Tuning a minibinder against L-2-amino-thiazoline-4-carboxylic acid hydrolase

Our target was a bacterial enzyme, L-2-amino-thiazoline-4-carboxylic acid hydrolase, possibly just one domain of it: MVEEQVSGEKAVENVLIMAERLAFLHYAFAKTLEDALPKETAETLIRSAIEKYGQLAAESVMENLKQQGLKPTLKNFKYGKDLPSMGWKFVPMEMPADKPEGKISKITYCPMAEAWKKLGPDGVRLGKRYCQIDQEKYKAYGKGYKCFHDRNTMDGDDCCVIRVELNGQEEREK

Our starting point was a three-helix minibinder of 68 residues: SLEEEAESLYGQQDEYLDQVDDAREEGASEAEIKRLQSELAAFLPQLYKFQARALSLGKSHIIQQYYN

The two are predicted to dock like this:
């Protein structure tokens, strides 16, 4: 494969454009469903769509890891090339001492959230439904992984805090 | 350099995490898992101190690549 060279600044710009368009596409579907259907039905369909999207994201990460000869552990998730995050701003946070295997990060800038905020209160409310993708992708990625949004700017917080824990459930079960 | 220090510290974290992951896969006892978890937990303050120093120096870009 031949790749064109792209400056780091241009690459970030391209990712930010795509992130905004992805955020708008989610809003367009969610809003259309909400306008066309009873509230409970639309909410269920939006949640189901994000669940499926998270499953697809996890499957893509796992396939990429397999091609690298890497096991799908929580540590290795970052090597599976999930959605490009250049342009987001992450700040590290400490995990609780009794959960040293987990990961936690503070996000002080999310381009998708900024796109939804530009759309007004409906954008914020419906955009937040997308954030469940994190719970769904880690759930599909490995049994016993739990993802929490401890803070979310769509709730009025000053940042997002995303925490992933291994709760000790690596049981083999059906 | 800060870049070399980051590579070393995050590499050490990965090794500790690999040890725990491997032990679980091999069916190690709960006591052995807890021992390995304790070693990881004892290491982490060194990493956290480095992270704080990098942030205080305005060098957050050095460590952000290890969180994605």
């Amino acid at each position: 494969m031949v790749e064109e060279q792209v400056s780091g600044e241009k690459a970030v710009e391209n990712v930010l454009i795509m992130a905004e368009r992805l955020a708008f596409l989610h809003y367009a579907f969610a809003k259309t469903l909400e306008d066309a259907l009873p509230k409970e039905t639309a909410e269920t369909l939006i949640r189901s769509a994000i669940e499926k999207y998270g499953q697809l994201a996890a499957e893509s990460v796992m396939e990429n890891l397999k091609q690298q000869g890497l096991k799908p552990t929580l540590k290795n998730f970052k090597y599976g090339k999930d959605l490009p995050s250049m342009g987001w701003k992450f700040v590290p946070m400490e995990m609780p001492a009794d959960k040293p295997e987990g990961k936690i990060s503070k996000i002080t800038y999310c381009p998708m959230a900024e796109a939804w905020k530009k759309l007004g209160p409906d954008g914020v409310r419906l955009g937040k439904r997308y954030c469940q993708i994190d719970q769904e992708k880690y759930k599909a990625y490995g049994k016993g992984y739990k993802c929490f949004h401890d803070r979310n700017t769509m709730d009025g917080d000053d940042c997002c805090v995303i925490r992933v824990e291994l709760n000790g459930q690596e049981e083999r079960e059906k | 350099s800060l870049e070399e220090e980051a590579e070393s510290l995050y590499g050490q974290q990965d090794e500790y995490l690999d040890q725990v992951d491997d032990a679980r896969e091999e069916g190690a006892s709960e006591a052995e898992i807890k021992r390995l978890q304790s070693e990881l937990a004892a290491f982490l303050p060194q990493l956290y101190k480095f992270q704080a120093r990098a942030l205080s120096l305005g060098k957050s870009h050095i460590i952000q690549q290890y969180y994605n």

The site on the target included a lysine-rich stretch with K71, K75 and K78, a hydrophobic run of F90, V91 and P92, and a loop carrying P100 and E101. Every structure and binding outcome here was a computer prediction, judged by how a model scored the interface, and none was measured. Each trial mutated the best binder so far, which I'll call the working design.

1. We began with V to I at position 20, I to V at position 63 and Y to M at position 67, and computed binding went up. In helix 1, I20 still rested against target E101, and in helix 3, V63 still met target P92. Nearby, the tyrosine had touched only P92, whereas the flexible methionine also reached target F90, V91 and S105. That broader fit may have helped, though no mutation was tested alone. All three were carried forward.

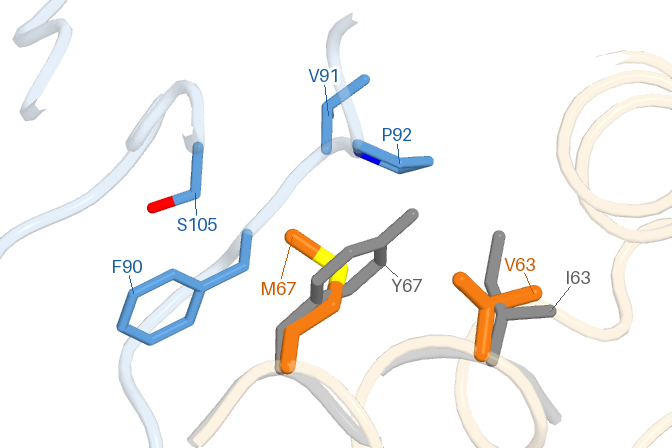
Y to M at position 67 and I to V at position 63 near target F90, V91, P92 and S105, with old side chains gray, new ones orange and target residues blue. These views use one predicted model apiece and draw its polar contacts as dashes; a bond that most other predictions lack is treated as absent in the text.

2. Next came R to D at position 24, L to I at position 40 and Y to F at position 48, and predicted affinity was far lower. The model could not place this binder reliably. R24, in helix 1, had formed a salt bridge with target E101, which aspartate would be expected to repel. In helix 2, L40 had lain against target P100 and E101, and Y48 had hydrogen-bonded to the target's M95 backbone, a bond requiring the hydroxyl that phenylalanine lacks.

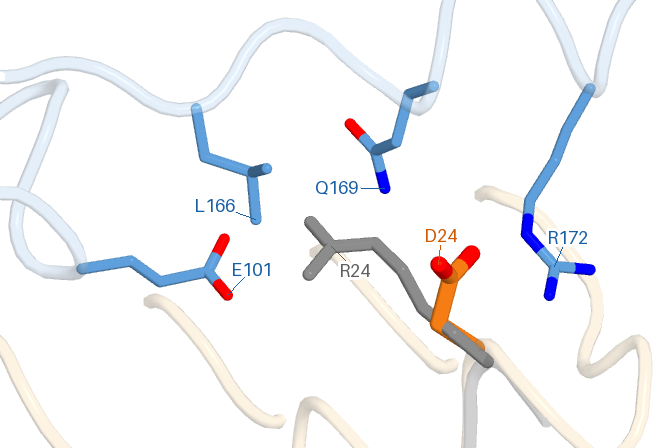
R to D at position 24, overlaid on the earlier design's pose, with target E101, L166, Q169 and R172.

3. Combining I to A at position 20, E to I at position 30 and Q to L at position 37 was predicted to be severely damaging. No trustworthy binding geometry emerged. I20 and helix 2's Q37 had both touched target E101, while E30 had no regular partner. Alanine offers less surface and leucine cannot make glutamine's hydrogen bond, so support for E101 may have weakened on both sides.

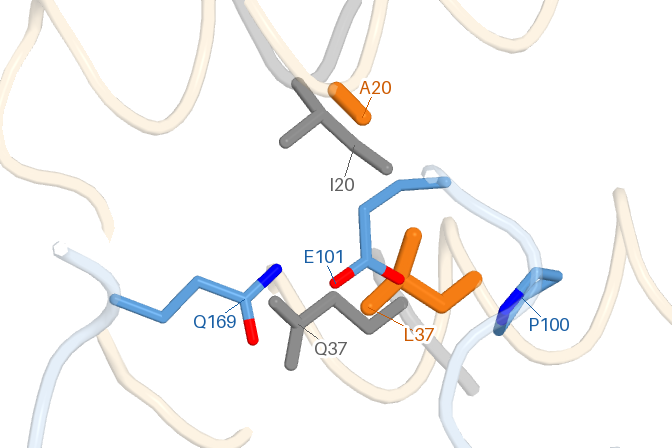
Q to L at position 37 and I to A at position 20, with target P100, E101 and Q169.

4. A single mutation, L to I at position 55, proved greatly inferior by the score. Both side chains leaned on target P92 from helix 2. Elsewhere, binder Q37 picked up target P100, and binder D21 lost its like-charge proximity to E101. Those small shifts did not explain the drop.

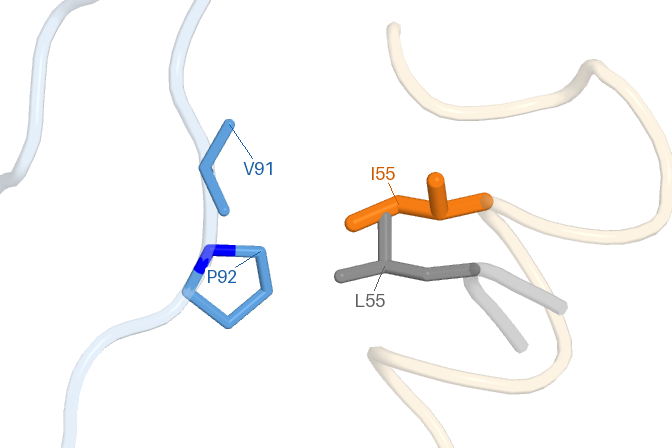
L to I at position 55 beside target V91 and P92.

5. With I to P at position 20, computed binding went down sharply. The proline lost steady contact with target E101, binder D21 left target T73, and the salt bridge from binder R24 to E101 disappeared. Proline lacks the backbone NH that a helix uses for hydrogen bonding, so it may have disturbed helix 1 in this particular sequence.

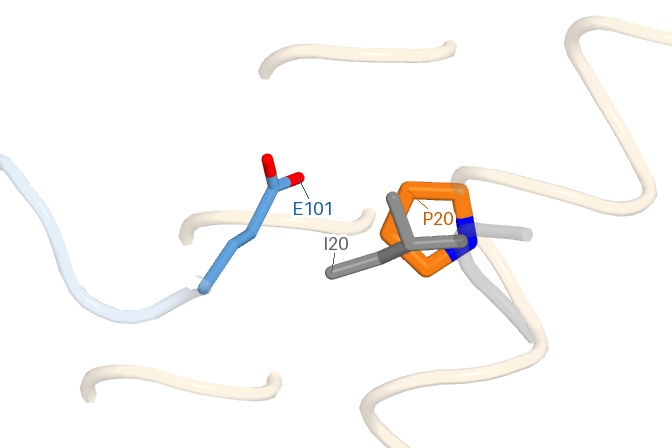
I to P at position 20 beside target E101.

6. We then tried E to K at position 7, E to D at position 30, Q to N at position 51 and L to I at position 55, a combination predicted to be advantageous. Positions 7 and 30 stayed off the interface. N51 and I55, both in helix 2, kept their contacts with target P92, and binder Q64 gained a hydrogen bond to the target's F90 backbone. Remember that I55 alone had fared badly. Perhaps the shorter N51 accommodated its branched shape, but nothing isolated that effect. All four entered the working design.

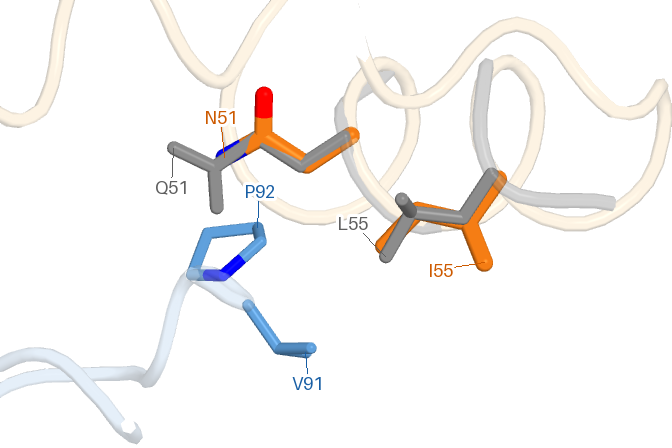
L to I at position 55 and Q to N at position 51, with target V91 and P92.

7. Changing Q to S at position 37 left predicted affinity about the same. Serine preserved the hydrogen bond to target E101, although binder M67 slipped off target S105. A small polar group apparently sufficed here, but with no gain, Q37 stayed.

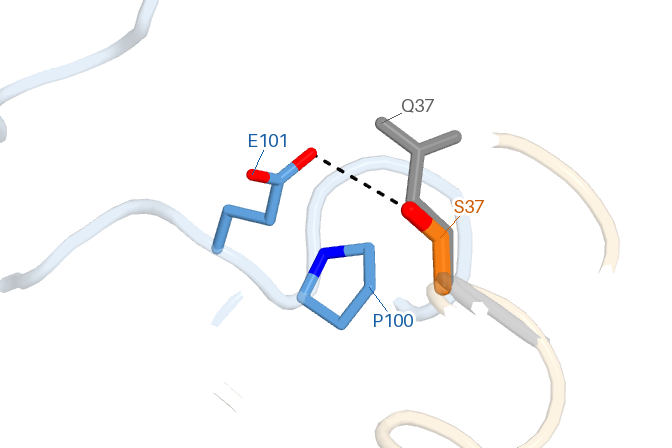
Q to S at position 37 near target P100 and E101.

8. We returned to I to P at position 20, and this time it was predicted to be tolerated, with little change. The proline stayed against target E101 and the R24 salt bridge survived, though binder M67 lost target V91 and S105. The cost of proline therefore seemed to depend on the surrounding sequence. We kept I20.

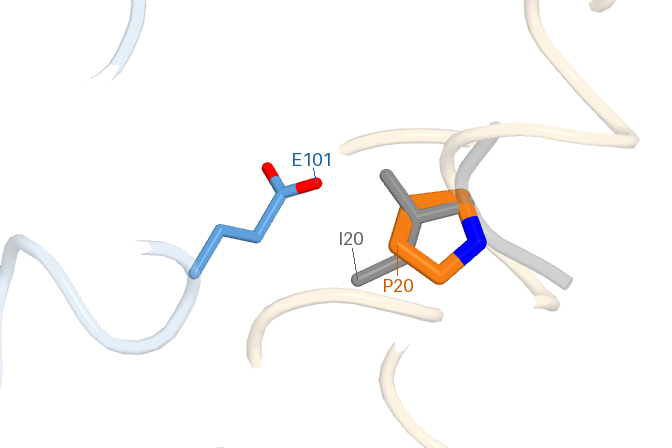
I to P at position 20 in the updated working design, with target E101.

9. For R to I at position 24, E to G at position 25 and D to L at position 30, predicted affinity was much lower. Helix 1 lost its salt bridges from R24 to target E101 and from E25 to target K71. Instead, I24 lay against target R172 and made a backbone hydrogen bond to it, while G25 grazed R172 and L30 grazed target Q169. These contacts were presumably poor substitutes for paired charges.

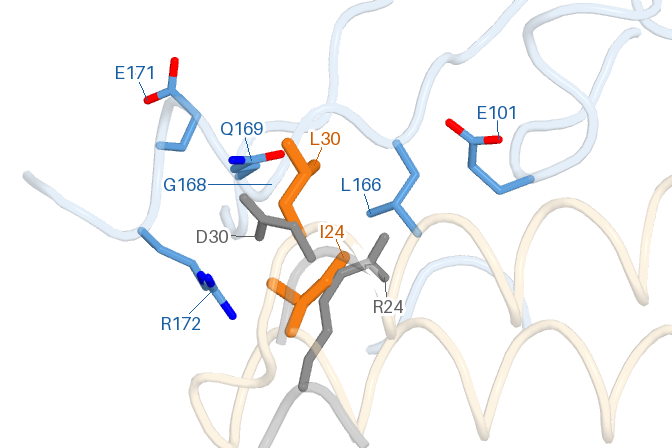
R to I at position 24 and D to L at position 30, with target E101, L166, Q169 and R172 among the residues drawn.

10. Taken together, D to T at position 21, R to K at position 24 and L to I at position 44 were far inferior by the score. Lysine still paired with target E101, adding E171, and I44 in helix 2 still met target P100. But T21 only brushed target T73, binder D14 lost its salt bridge to target K78, and binder D18 packed less against target K75. Keeping a positive charge at 24 was not enough, perhaps because helix 1 loosened elsewhere.

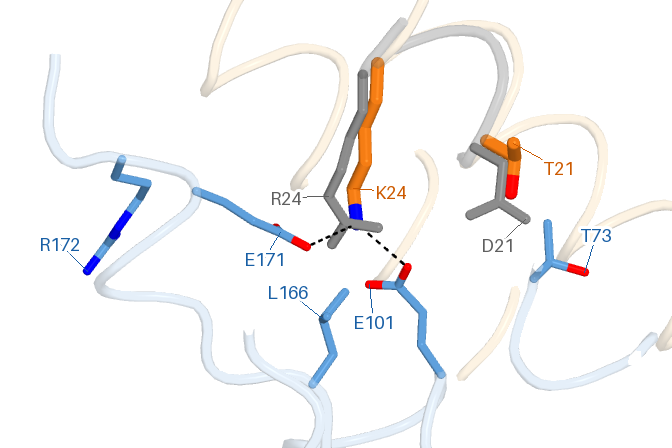
R to K at position 24 and D to T at position 21, with target T73, E101, L166, E171 and R172.

11. Computed binding went down with D to N at position 18, L to V at position 40 and N to D at position 51. In helix 1, neutral N18 traded a salt bridge with target K75 for a hydrogen bond. The shorter V40 kept target P100 but no longer reached E101, and D51 stayed on target P92. Lost charge pairing or lost reach could each have contributed.

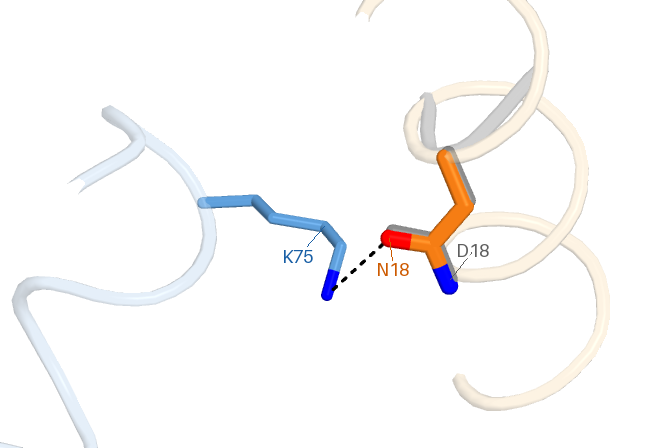
D to N at position 18 beside target K75.

12. This trial joined D to E at position 18, R to N at position 24, Q to R at position 37 and L to P at position 44, and was predicted to be highly damaging. The binder's placement was too uncertain to read new contacts. D18 had paired with target K75, R24 and Q37 with E101, and L44 had covered P100. Removing the charge at 24 and putting proline inside helix 2 were both plausible causes.

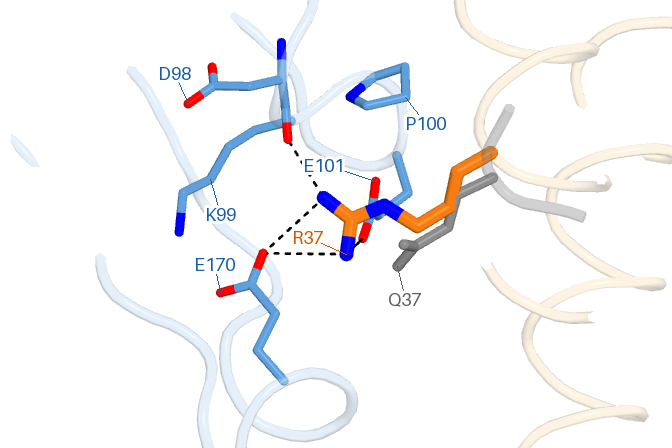
Q to R at position 37, with target D98, K99, P100, E101 and E170.

13. After A to V at position 54, predicted affinity was higher. Neither residue made steady contact with the target from this spot in helix 2. Yet binder I55 and S60 now reached target V91, and binder Q64 added a hydrogen bond to the target's S85 backbone. The bulkier valine probably acted indirectly, adjusting how helices 2 and 3 sat. It joined the working design.

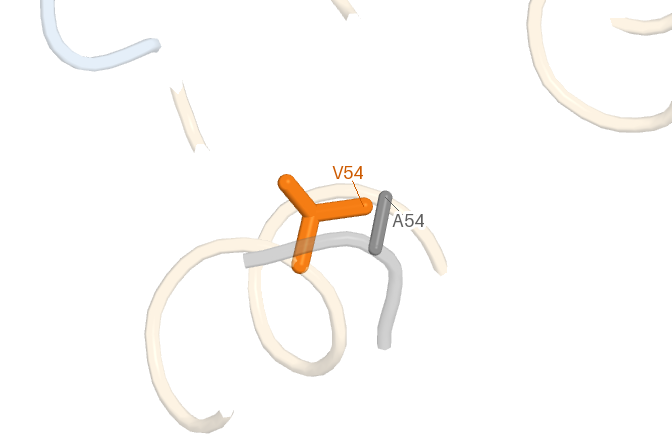
A to V at position 54, with no target residue near enough to be drawn.

14. We combined D to S at position 21, R to L at position 24, L to I at position 44 and N to D at position 68, and computed binding fell steeply. At the binder's tip, D68 turned glancing contacts into firmer ones with target S85, F90 and K103. However, L24 gave up the E101 salt bridge, S21 hardly reached target T73, and I44 moved from target P100 to E94. Binder D14 also lost target K78 and Y79, and binder Y48 lost its bond to M95. These losses apparently outweighed any gain at the tip.

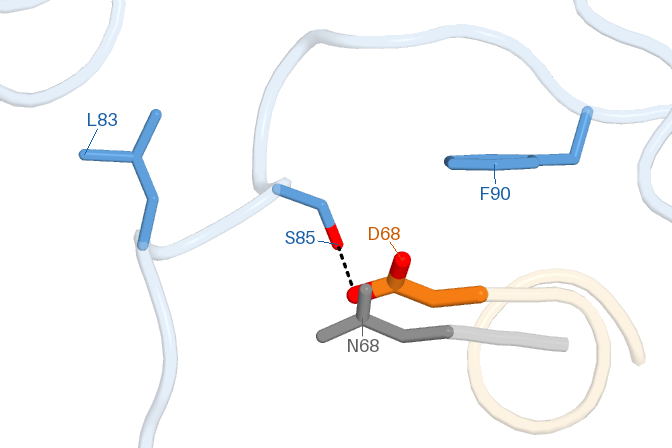
N to D at position 68, with target L83, S85 and F90.

15. With D to E at position 18, E to I at position 25, S to D at position 60 and Y to A at position 66, predicted affinity was essentially unchanged. The binder shifted, E18 moving from target K75 to T73, and I25 from target K71 to K143. In helix 3, D60 let go of target V91, while position 66 still only skimmed target K78. New salt bridges, from binder E15 to K75 and binder D14 to target K103, may have compensated. None of these mutations was kept.

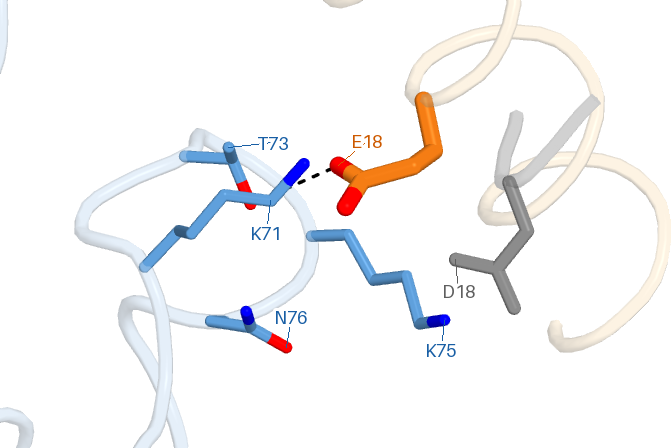
D to E at position 18, with target K71, T73, K75 and N76.

The best design was the one from trial 13. It carried the mutations of trials 1, 6 and 13, had a confidently modelled interface, and was far superior to the start by the score: SLEEEAKSLYGQQDEYLDQIDDAREEGASDAEIKRLQSELAAFLPQLYKFNARVISLGKSHIVQQYMN

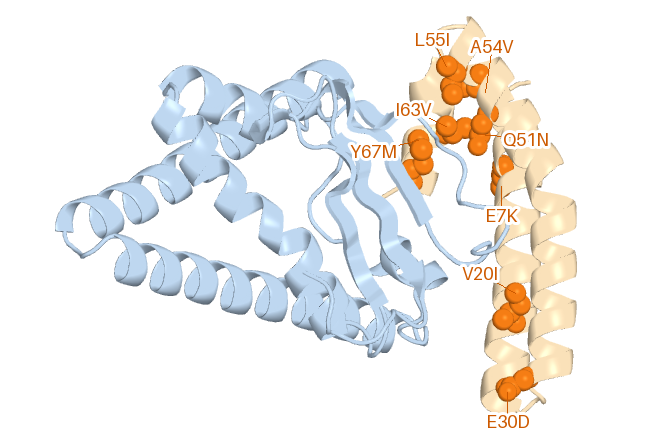
The final complex, with the target pale blue, the binder pale orange and side chains that differ from the start as orange spheres.

So what did this target want? The predictions favored acidic side chains along helix 1, with D14, D18 and E25 facing target K78, K75 and K71, although a shifted pose could rearrange those pairings. Around the target's P100 and E101, they favored arginine at 24, a hydrogen-bonding side chain at 37, isoleucine at 20 and leucines at 40 and 44. Further along, Y48 supplied a hydroxyl to the target's M95 backbone. The target's hydrophobic strand was covered by I55, V63 and M67 alongside N51, with Q64 bonding to the backbone and V54 apparently helping from behind.

The predictions argued against replacing R24 or the leucines at 40 and 44, though those mutations always came with others. They also counselled caution with proline inside a helix, and with assuming that a mutation would behave the same way in every sequence.